Researcher: Which surface does the binder cover? The target is an HPr-rel-A system PqqD family peptide chaperone, possibly just one domain of it.

Target: MSSRWLPSGIAQIRRYWDGDIGGVVFDQASGDTHFLDALAFELLELADSQPLEVEPLSRLLFDDAPSLQDGEAEFRVHSALRHLQALGLLHEQLS

Starting minibinder: PPPFRIYFRFNAENGKGLPPAPAPVVLYVLGATSVESAEAVLREIKKLIKEVKDPRVKKVAERFYDFYVDLVEEMKKREAQ

Modeller: It covers a sheet. The binder's third strand pairs with the target strand carrying Thr33 and Phe35, while its second helix lies across target Ile13, Arg15, Trp17, Ile21, Val24 and Phe26. Nothing here is measured: structures and outcomes alike are computed. Each variant builds on the working design, the best so far.

Researcher: Take p.Pro19Leu, p.Pro22Asp and p.Leu30His in the binder. Neither loop proline has a steady contact, and strand residue Leu30 grazes target Gly31 and Asp32. Tighter or looser?

Modeller: Predicted tighter, so this becomes the working design. His30 packs against target Asp32 and hydrogen-bonds to it, while the loop positions still make no contact. A polar partner plausibly suits that carboxylate better, though no edit is isolated.

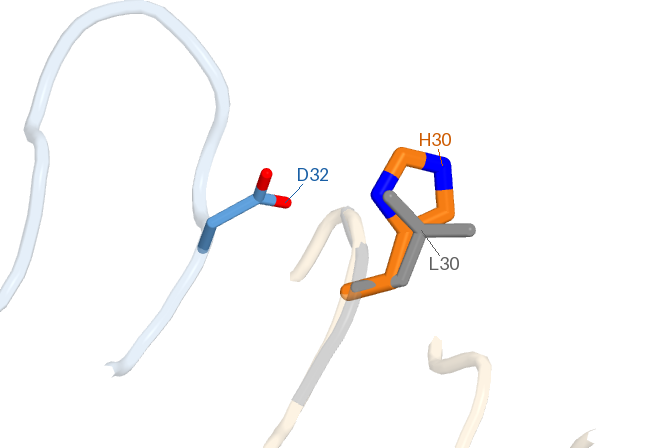
The p.Leu30His edit beside target Asp32, with the old side chain gray, the new one orange and target residues blue. Each close-up shows one of several predicted models, with close polar atoms joined by dashes; only those that persist from model to model count as bonds in the text.

Researcher: Helix residue Tyr68 packs against target Thr33 and hydrogen-bonds to it. Will p.Tyr68Phe let the binder engage more strongly?

Modeller: No, far less strongly in the prediction. The ring still meets Thr33, but the hydrogen bond goes, as does binder Val29's packing there. The hydroxyl probably anchors the helix beside the paired strands.

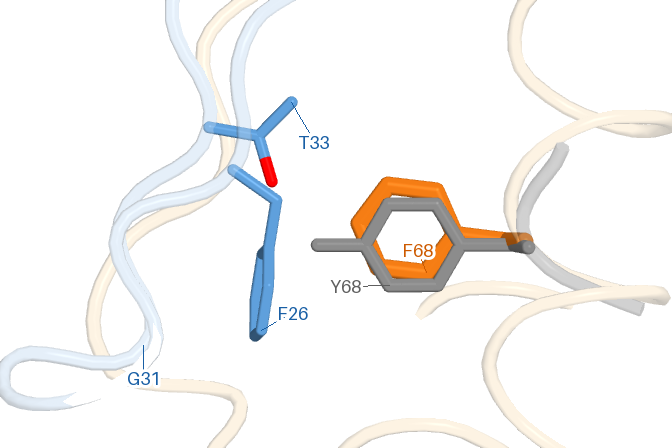
The p.Tyr68Phe edit with target Phe26, Gly31 and Thr33.

Researcher: Consider p.Val60Gln, p.Arg63Ile and p.Phe64Tyr, all helical. Val60 touches target Ile21, Arg63 rests on Trp17 and salt-bridges Asp18, and Phe64 covers Val24 and Thr33. Is affinity gained or lost?

Modeller: Predicted affinity falls sharply. Gln60 only brushes target Phe35, Ile63 keeps just Trp17, and Tyr64 just Thr33. Binder Leu27 also loses its backbone bond to Phe35. Adding polar groups over a greasy patch may be the cost.

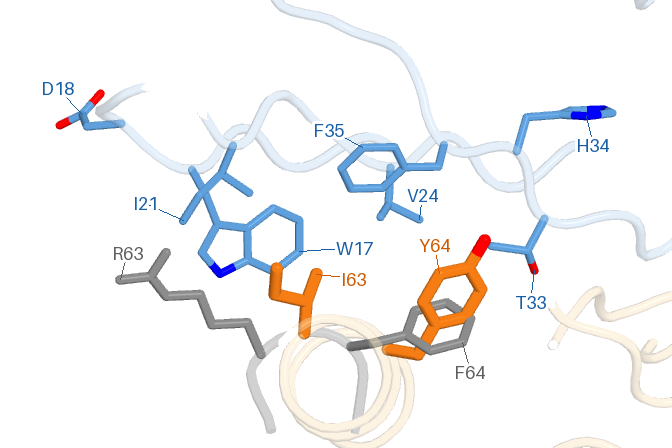
The p.Phe64Tyr and p.Arg63Ile edits near target Trp17, Asp18, Val24 and Thr33.

Researcher: Now p.Arg63Ile comes with p.Asp66Glu, whose old side chain skims target Arg15. Does this retain, exceed or fall short of the working design's binding?

Modeller: It is predicted to fall short. Ile63 trades the Asp18 salt bridge for packing on target Ile21, and Glu66 salt-bridges Arg15 and hydrogen-bonds to Trp17. Yet binder Leu27 again loses Phe35, so the new helix contacts may come at the strand's expense.

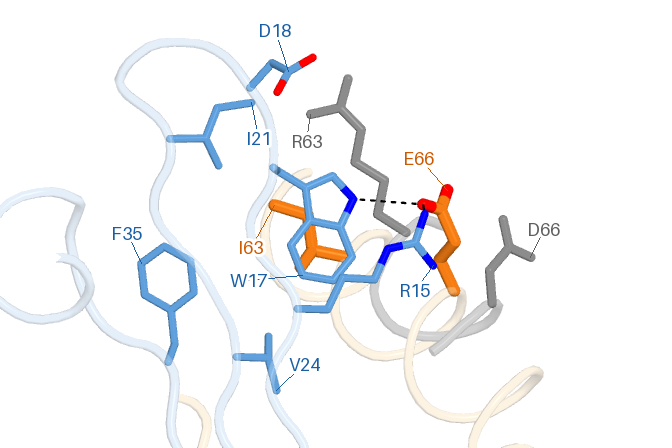
The p.Arg63Ile and p.Asp66Glu edits near target Arg15, Trp17, Asp18 and Ile21.

Researcher: Helix residue Phe67 sits among target Ile13, Arg15, Val24 and Phe26. Is p.Phe67Leu neutral?

Modeller: No, it is modelled as highly detrimental. Leu67 touches target Arg15, Trp17 and Val24 but misses Ile13 and Phe26. The binder shifts, and its Leu27 leaves Phe35. Leucine seems too small to span this site.

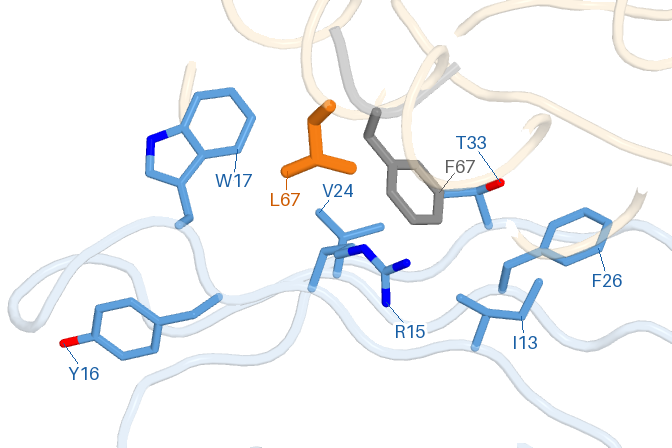
The p.Phe67Leu edit among target Ile13, Arg15, Trp17, Val24 and Phe26.

Researcher: Gly17, in the binder's second strand, has no steady target contact. Is p.Gly17Arg tighter or looser?

Modeller: Predicted tighter, and it joins the working design. Arg17 makes no steady contact either, although binder Phe4 now reaches target Ile21 and binder Val25 reaches Phe35. Replacing a flexible glycine might steady the strand, but its contacts offer no direct explanation.

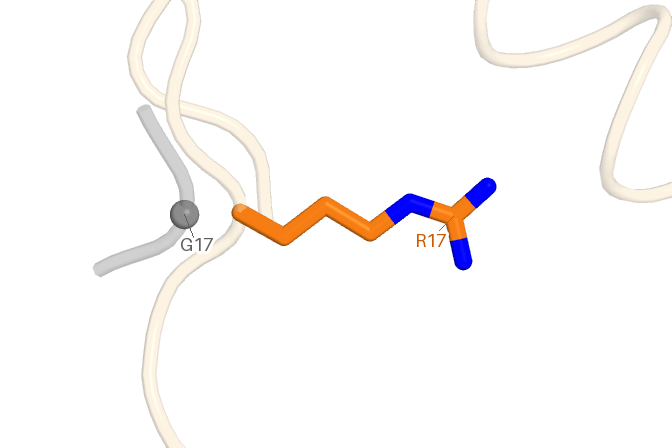
The p.Gly17Arg edit, with no target residue close enough to draw.

Researcher: Strand residue Val29 pairs its backbone with target Thr33 and packs against it; helix residue Arg78 hydrogen-bonds to Gln28. Will p.Val29Leu with p.Arg78Tyr strengthen engagement?

Modeller: No, predicted binding is much weaker. Leu29 keeps both interactions, Tyr78 has no steady contact, and the recent contacts of binder Phe4 and Val25 vanish. Leucine favors strands less than valine does, which may matter, but the edits cannot be separated.

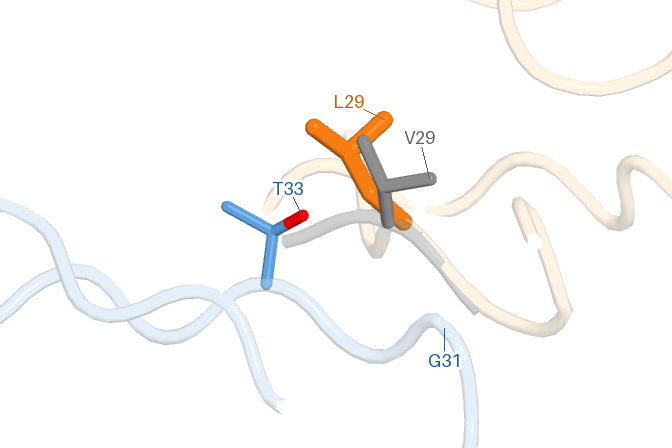
The p.Val29Leu edit beside target Gly31 and Thr33.

Researcher: Phe64 now covers target Trp17, Val24 and Thr33, and Phe67 occupies its site by Ile13 and Phe26. Do p.Phe64Gln and p.Phe67Ala together gain or lose affinity?

Modeller: They are expected to lose a great deal, and the binder cannot be placed reliably. Removing both rings probably strips out the interface's hydrophobic centre.

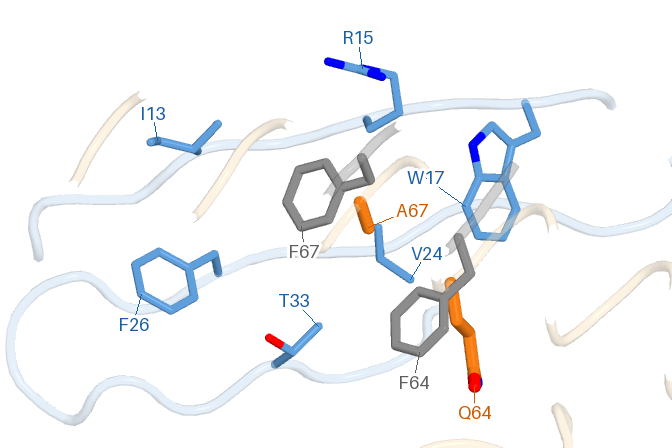
The p.Phe64Gln and p.Phe67Ala edits laid onto the earlier design's pose, near target Ile13, Trp17, Val24 and Phe26.

Researcher: Take p.Tyr28Phe, p.Val60Phe and p.Tyr68Val. Strand residue Tyr28 leans on target His34, Val60 on Ile21, and Tyr68 bonds to Thr33. Is binding retained, exceeded or reduced?

Modeller: Greatly reduced, by prediction. Phe28 keeps His34, and Phe60 spreads across target Trp17, Ile21 and Phe35, but Val68 loses contact. That fits the earlier cost of removing Tyr68's hydroxyl, though the other edits may contribute.

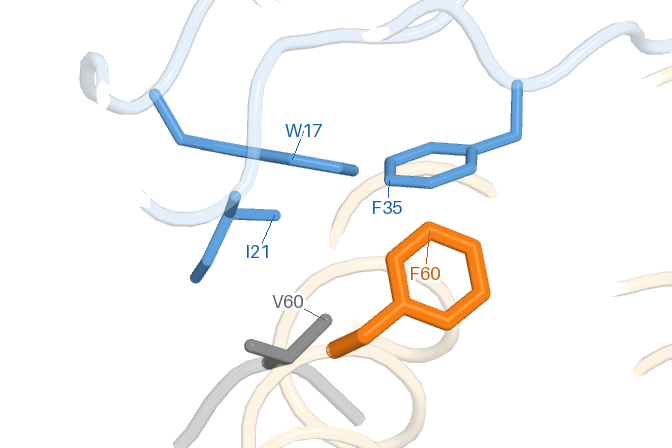
The p.Val60Phe edit against target Trp17, Ile21 and Phe35.

Researcher: His30 hydrogen-bonds to target Asp32, and Val60 touches Ile21. Is p.His30Gln with p.Val60Ala neutral?

Modeller: No, the predicted harm is large. Gln30 and Ala60 hardly reach those partners, and binder Arg63 loses its salt bridge. Glutamine apparently fails to reproduce histidine's bonding geometry, while alanine is short; either could be responsible.

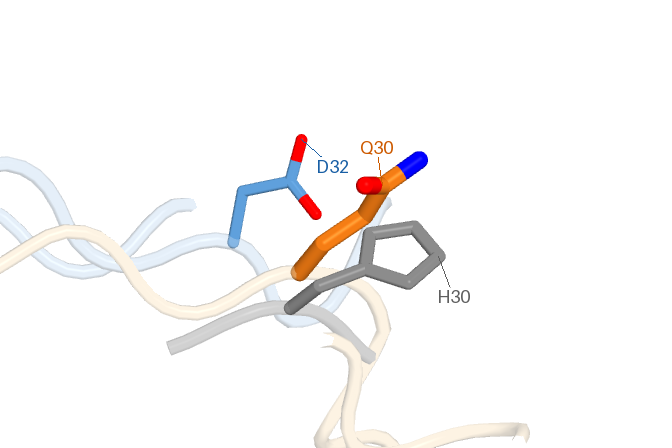
The p.His30Gln edit beside target Asp32.

Researcher: Loop residue Phe4 touches target Ile21, and Arg63 meets Trp17 and Asp18. Is the variant with p.Phe4Tyr and p.Arg63Gly tighter or looser?

Modeller: Predicted looser. Tyr4 loses its contact, and Gly63 scarcely meets Trp17. Glycine offers no side chain for packing and tends to destabilize helices, so it may contribute in both ways.

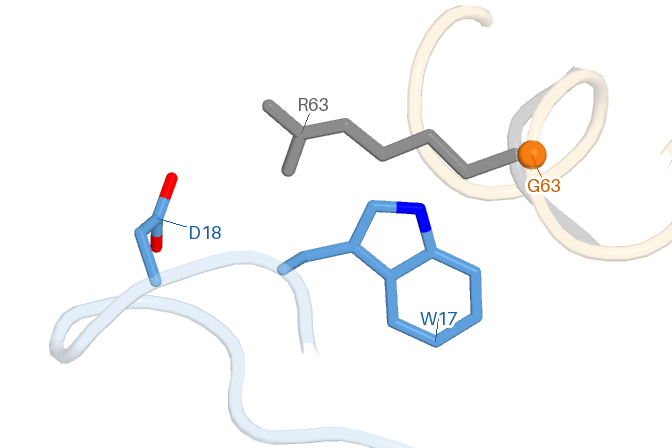
The p.Arg63Gly edit near target Trp17 and Asp18.

Researcher: Will p.Tyr28Thr, replacing the ring that leans on target His34, give stronger engagement?

Modeller: No, modelled binding is far weaker. Thr28 only grazes target Thr33 and His34, and binder His30 loses its bond to Asp32. Threonine suits strands, but probably lacks the reach to cover His34.

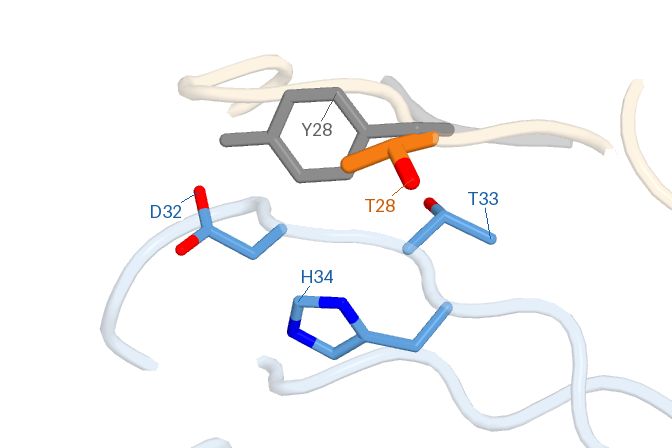
The p.Tyr28Thr edit beside target Asp32, Thr33 and His34.

Researcher: Consider p.Val29Leu, p.Val60Tyr and p.Phe67Tyr. The old residues meet target Thr33, Ile21 and the site around Val24 and Phe26, respectively. Is affinity gained or lost?

Modeller: Predicted affinity drops steeply, with no dependable placement of the binder. Enlarging all these interface residues may cause crowding, but there are no reliable contacts to confirm it.

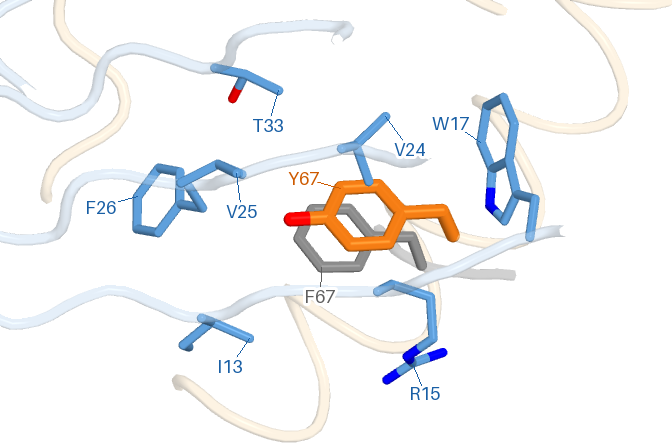
The p.Phe67Tyr edit near target Ile13, Arg15, Val24 and Phe26.

Researcher: Neither Val57 nor Glu74, both helical, steadily touches the target. Does p.Val57Ala with p.Glu74Phe retain, exceed or fall short of current binding?

Modeller: It is predicted to exceed it and becomes the working design. Phe74 packs against target Ile13 and Gln28, while Ala57 makes no contact. Binder Arg78 gives up its bond to Gln28. The ring plausibly extends the hydrophobic interface, though it is not tried alone.

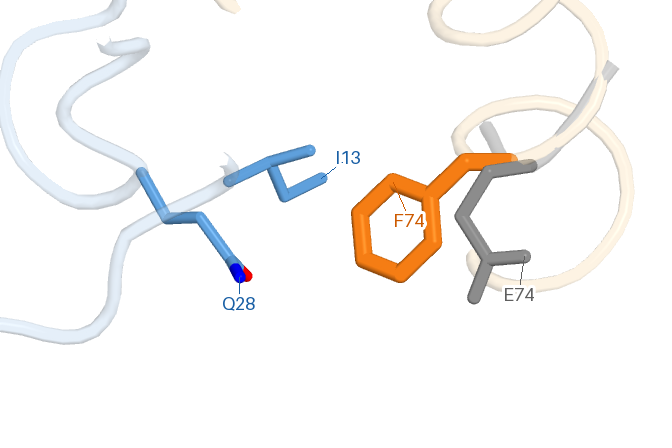
The p.Glu74Phe edit against target Ile13 and Gln28.

Researcher: Take p.Ala32His, p.Phe67Tyr and p.Phe74Trp. Loop residue Ala32 bonds through its backbone to target Gly31; the phenylalanines share Ile13 and reach Phe26 and Gln28, respectively. Is this neutral?

Modeller: No, it is computed to be very detrimental. His32 and Trp74 keep the old contacts and add target Phe26, which binder Met75 loses. Tyr67 hydrogen-bonds to the backbones of Ile13 and Phe26 instead of packing against them. Crowding around Phe26 could outweigh the new bonds.

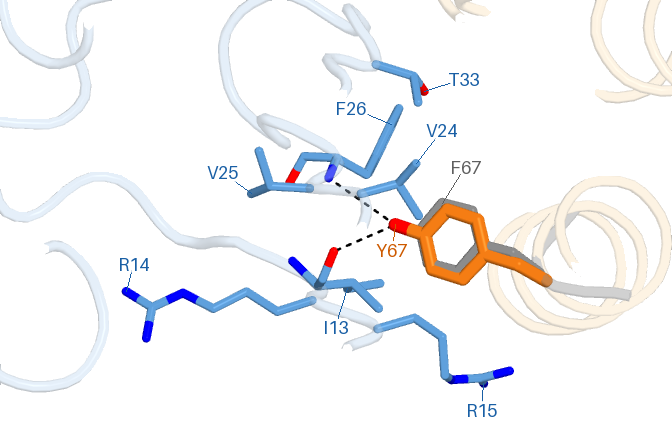
The p.Phe67Tyr edit among target Ile13, Arg15, Val24 and Phe26.

Researcher: Arg63 still rests on target Trp17 and salt-bridges Asp18. Is p.Arg63Gln tighter or looser?

Modeller: Neither; predicted affinity roughly matches the working design, which stays. Gln63 keeps Trp17, and binder Val60 now touches it too. The salt bridge seems dispensable, so its loss is an unlikely sole cause of the earlier setbacks.

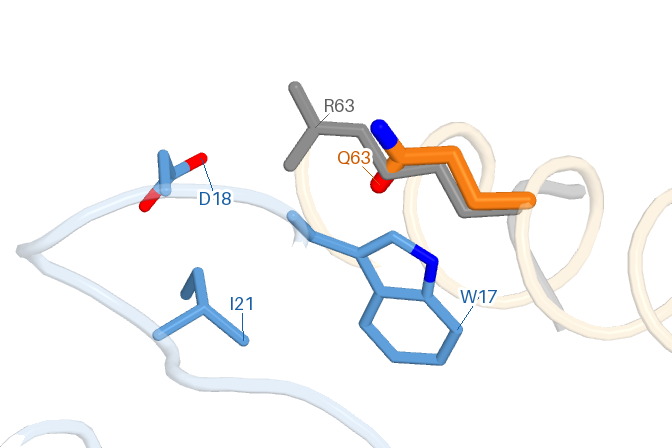
The p.Arg63Gln edit near target Trp17, Asp18 and Ile21.

Researcher: Which design is best overall?

Modeller: The one carrying p.Gly17Arg, p.Pro19Leu, p.Pro22Asp, p.Leu30His, p.Val57Ala and p.Glu74Phe. It is predicted to bind far better than the start, with a confidently modelled interface.

Its sequence: PPPFRIYFRFNAENGKRLLPADAPVVLYVHGATSVESAEAVLREIKKLIKEVKDPRAKKVAERFYDFYVDLVEFMKKREAQ

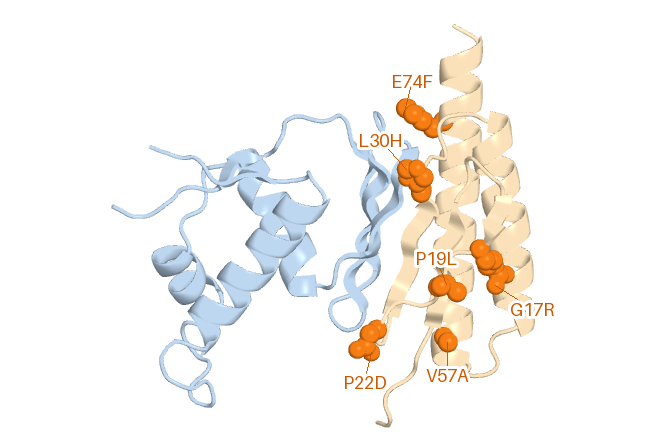
The final complex, target pale blue and binder pale orange, with side chains that differ from the start as orange spheres.

Researcher: What does this target want from a binder?

Modeller: The predictions favor a strand whose Leu27 and Val29 pair with target Phe35 and Thr33, with a ring at binder position 28 over His34 and histidine at 30 for Asp32. On the helix, they favor Phe67 spanning target Ile13 to Phe26 and Tyr68 offering its hydroxyl to Thr33. Edits made in combination also support binder Val60 by target Ile21, Phe64 over Val24, and Phe74 by Ile13. Binder position 63 accepts arginine or glutamine against Trp17.

They argue against shrinking the rings at binder positions 28 and 67 or removing Tyr68's hydroxyl and, less certainly, against crowding target Phe26 or adding helix contacts that unseat the paired strand.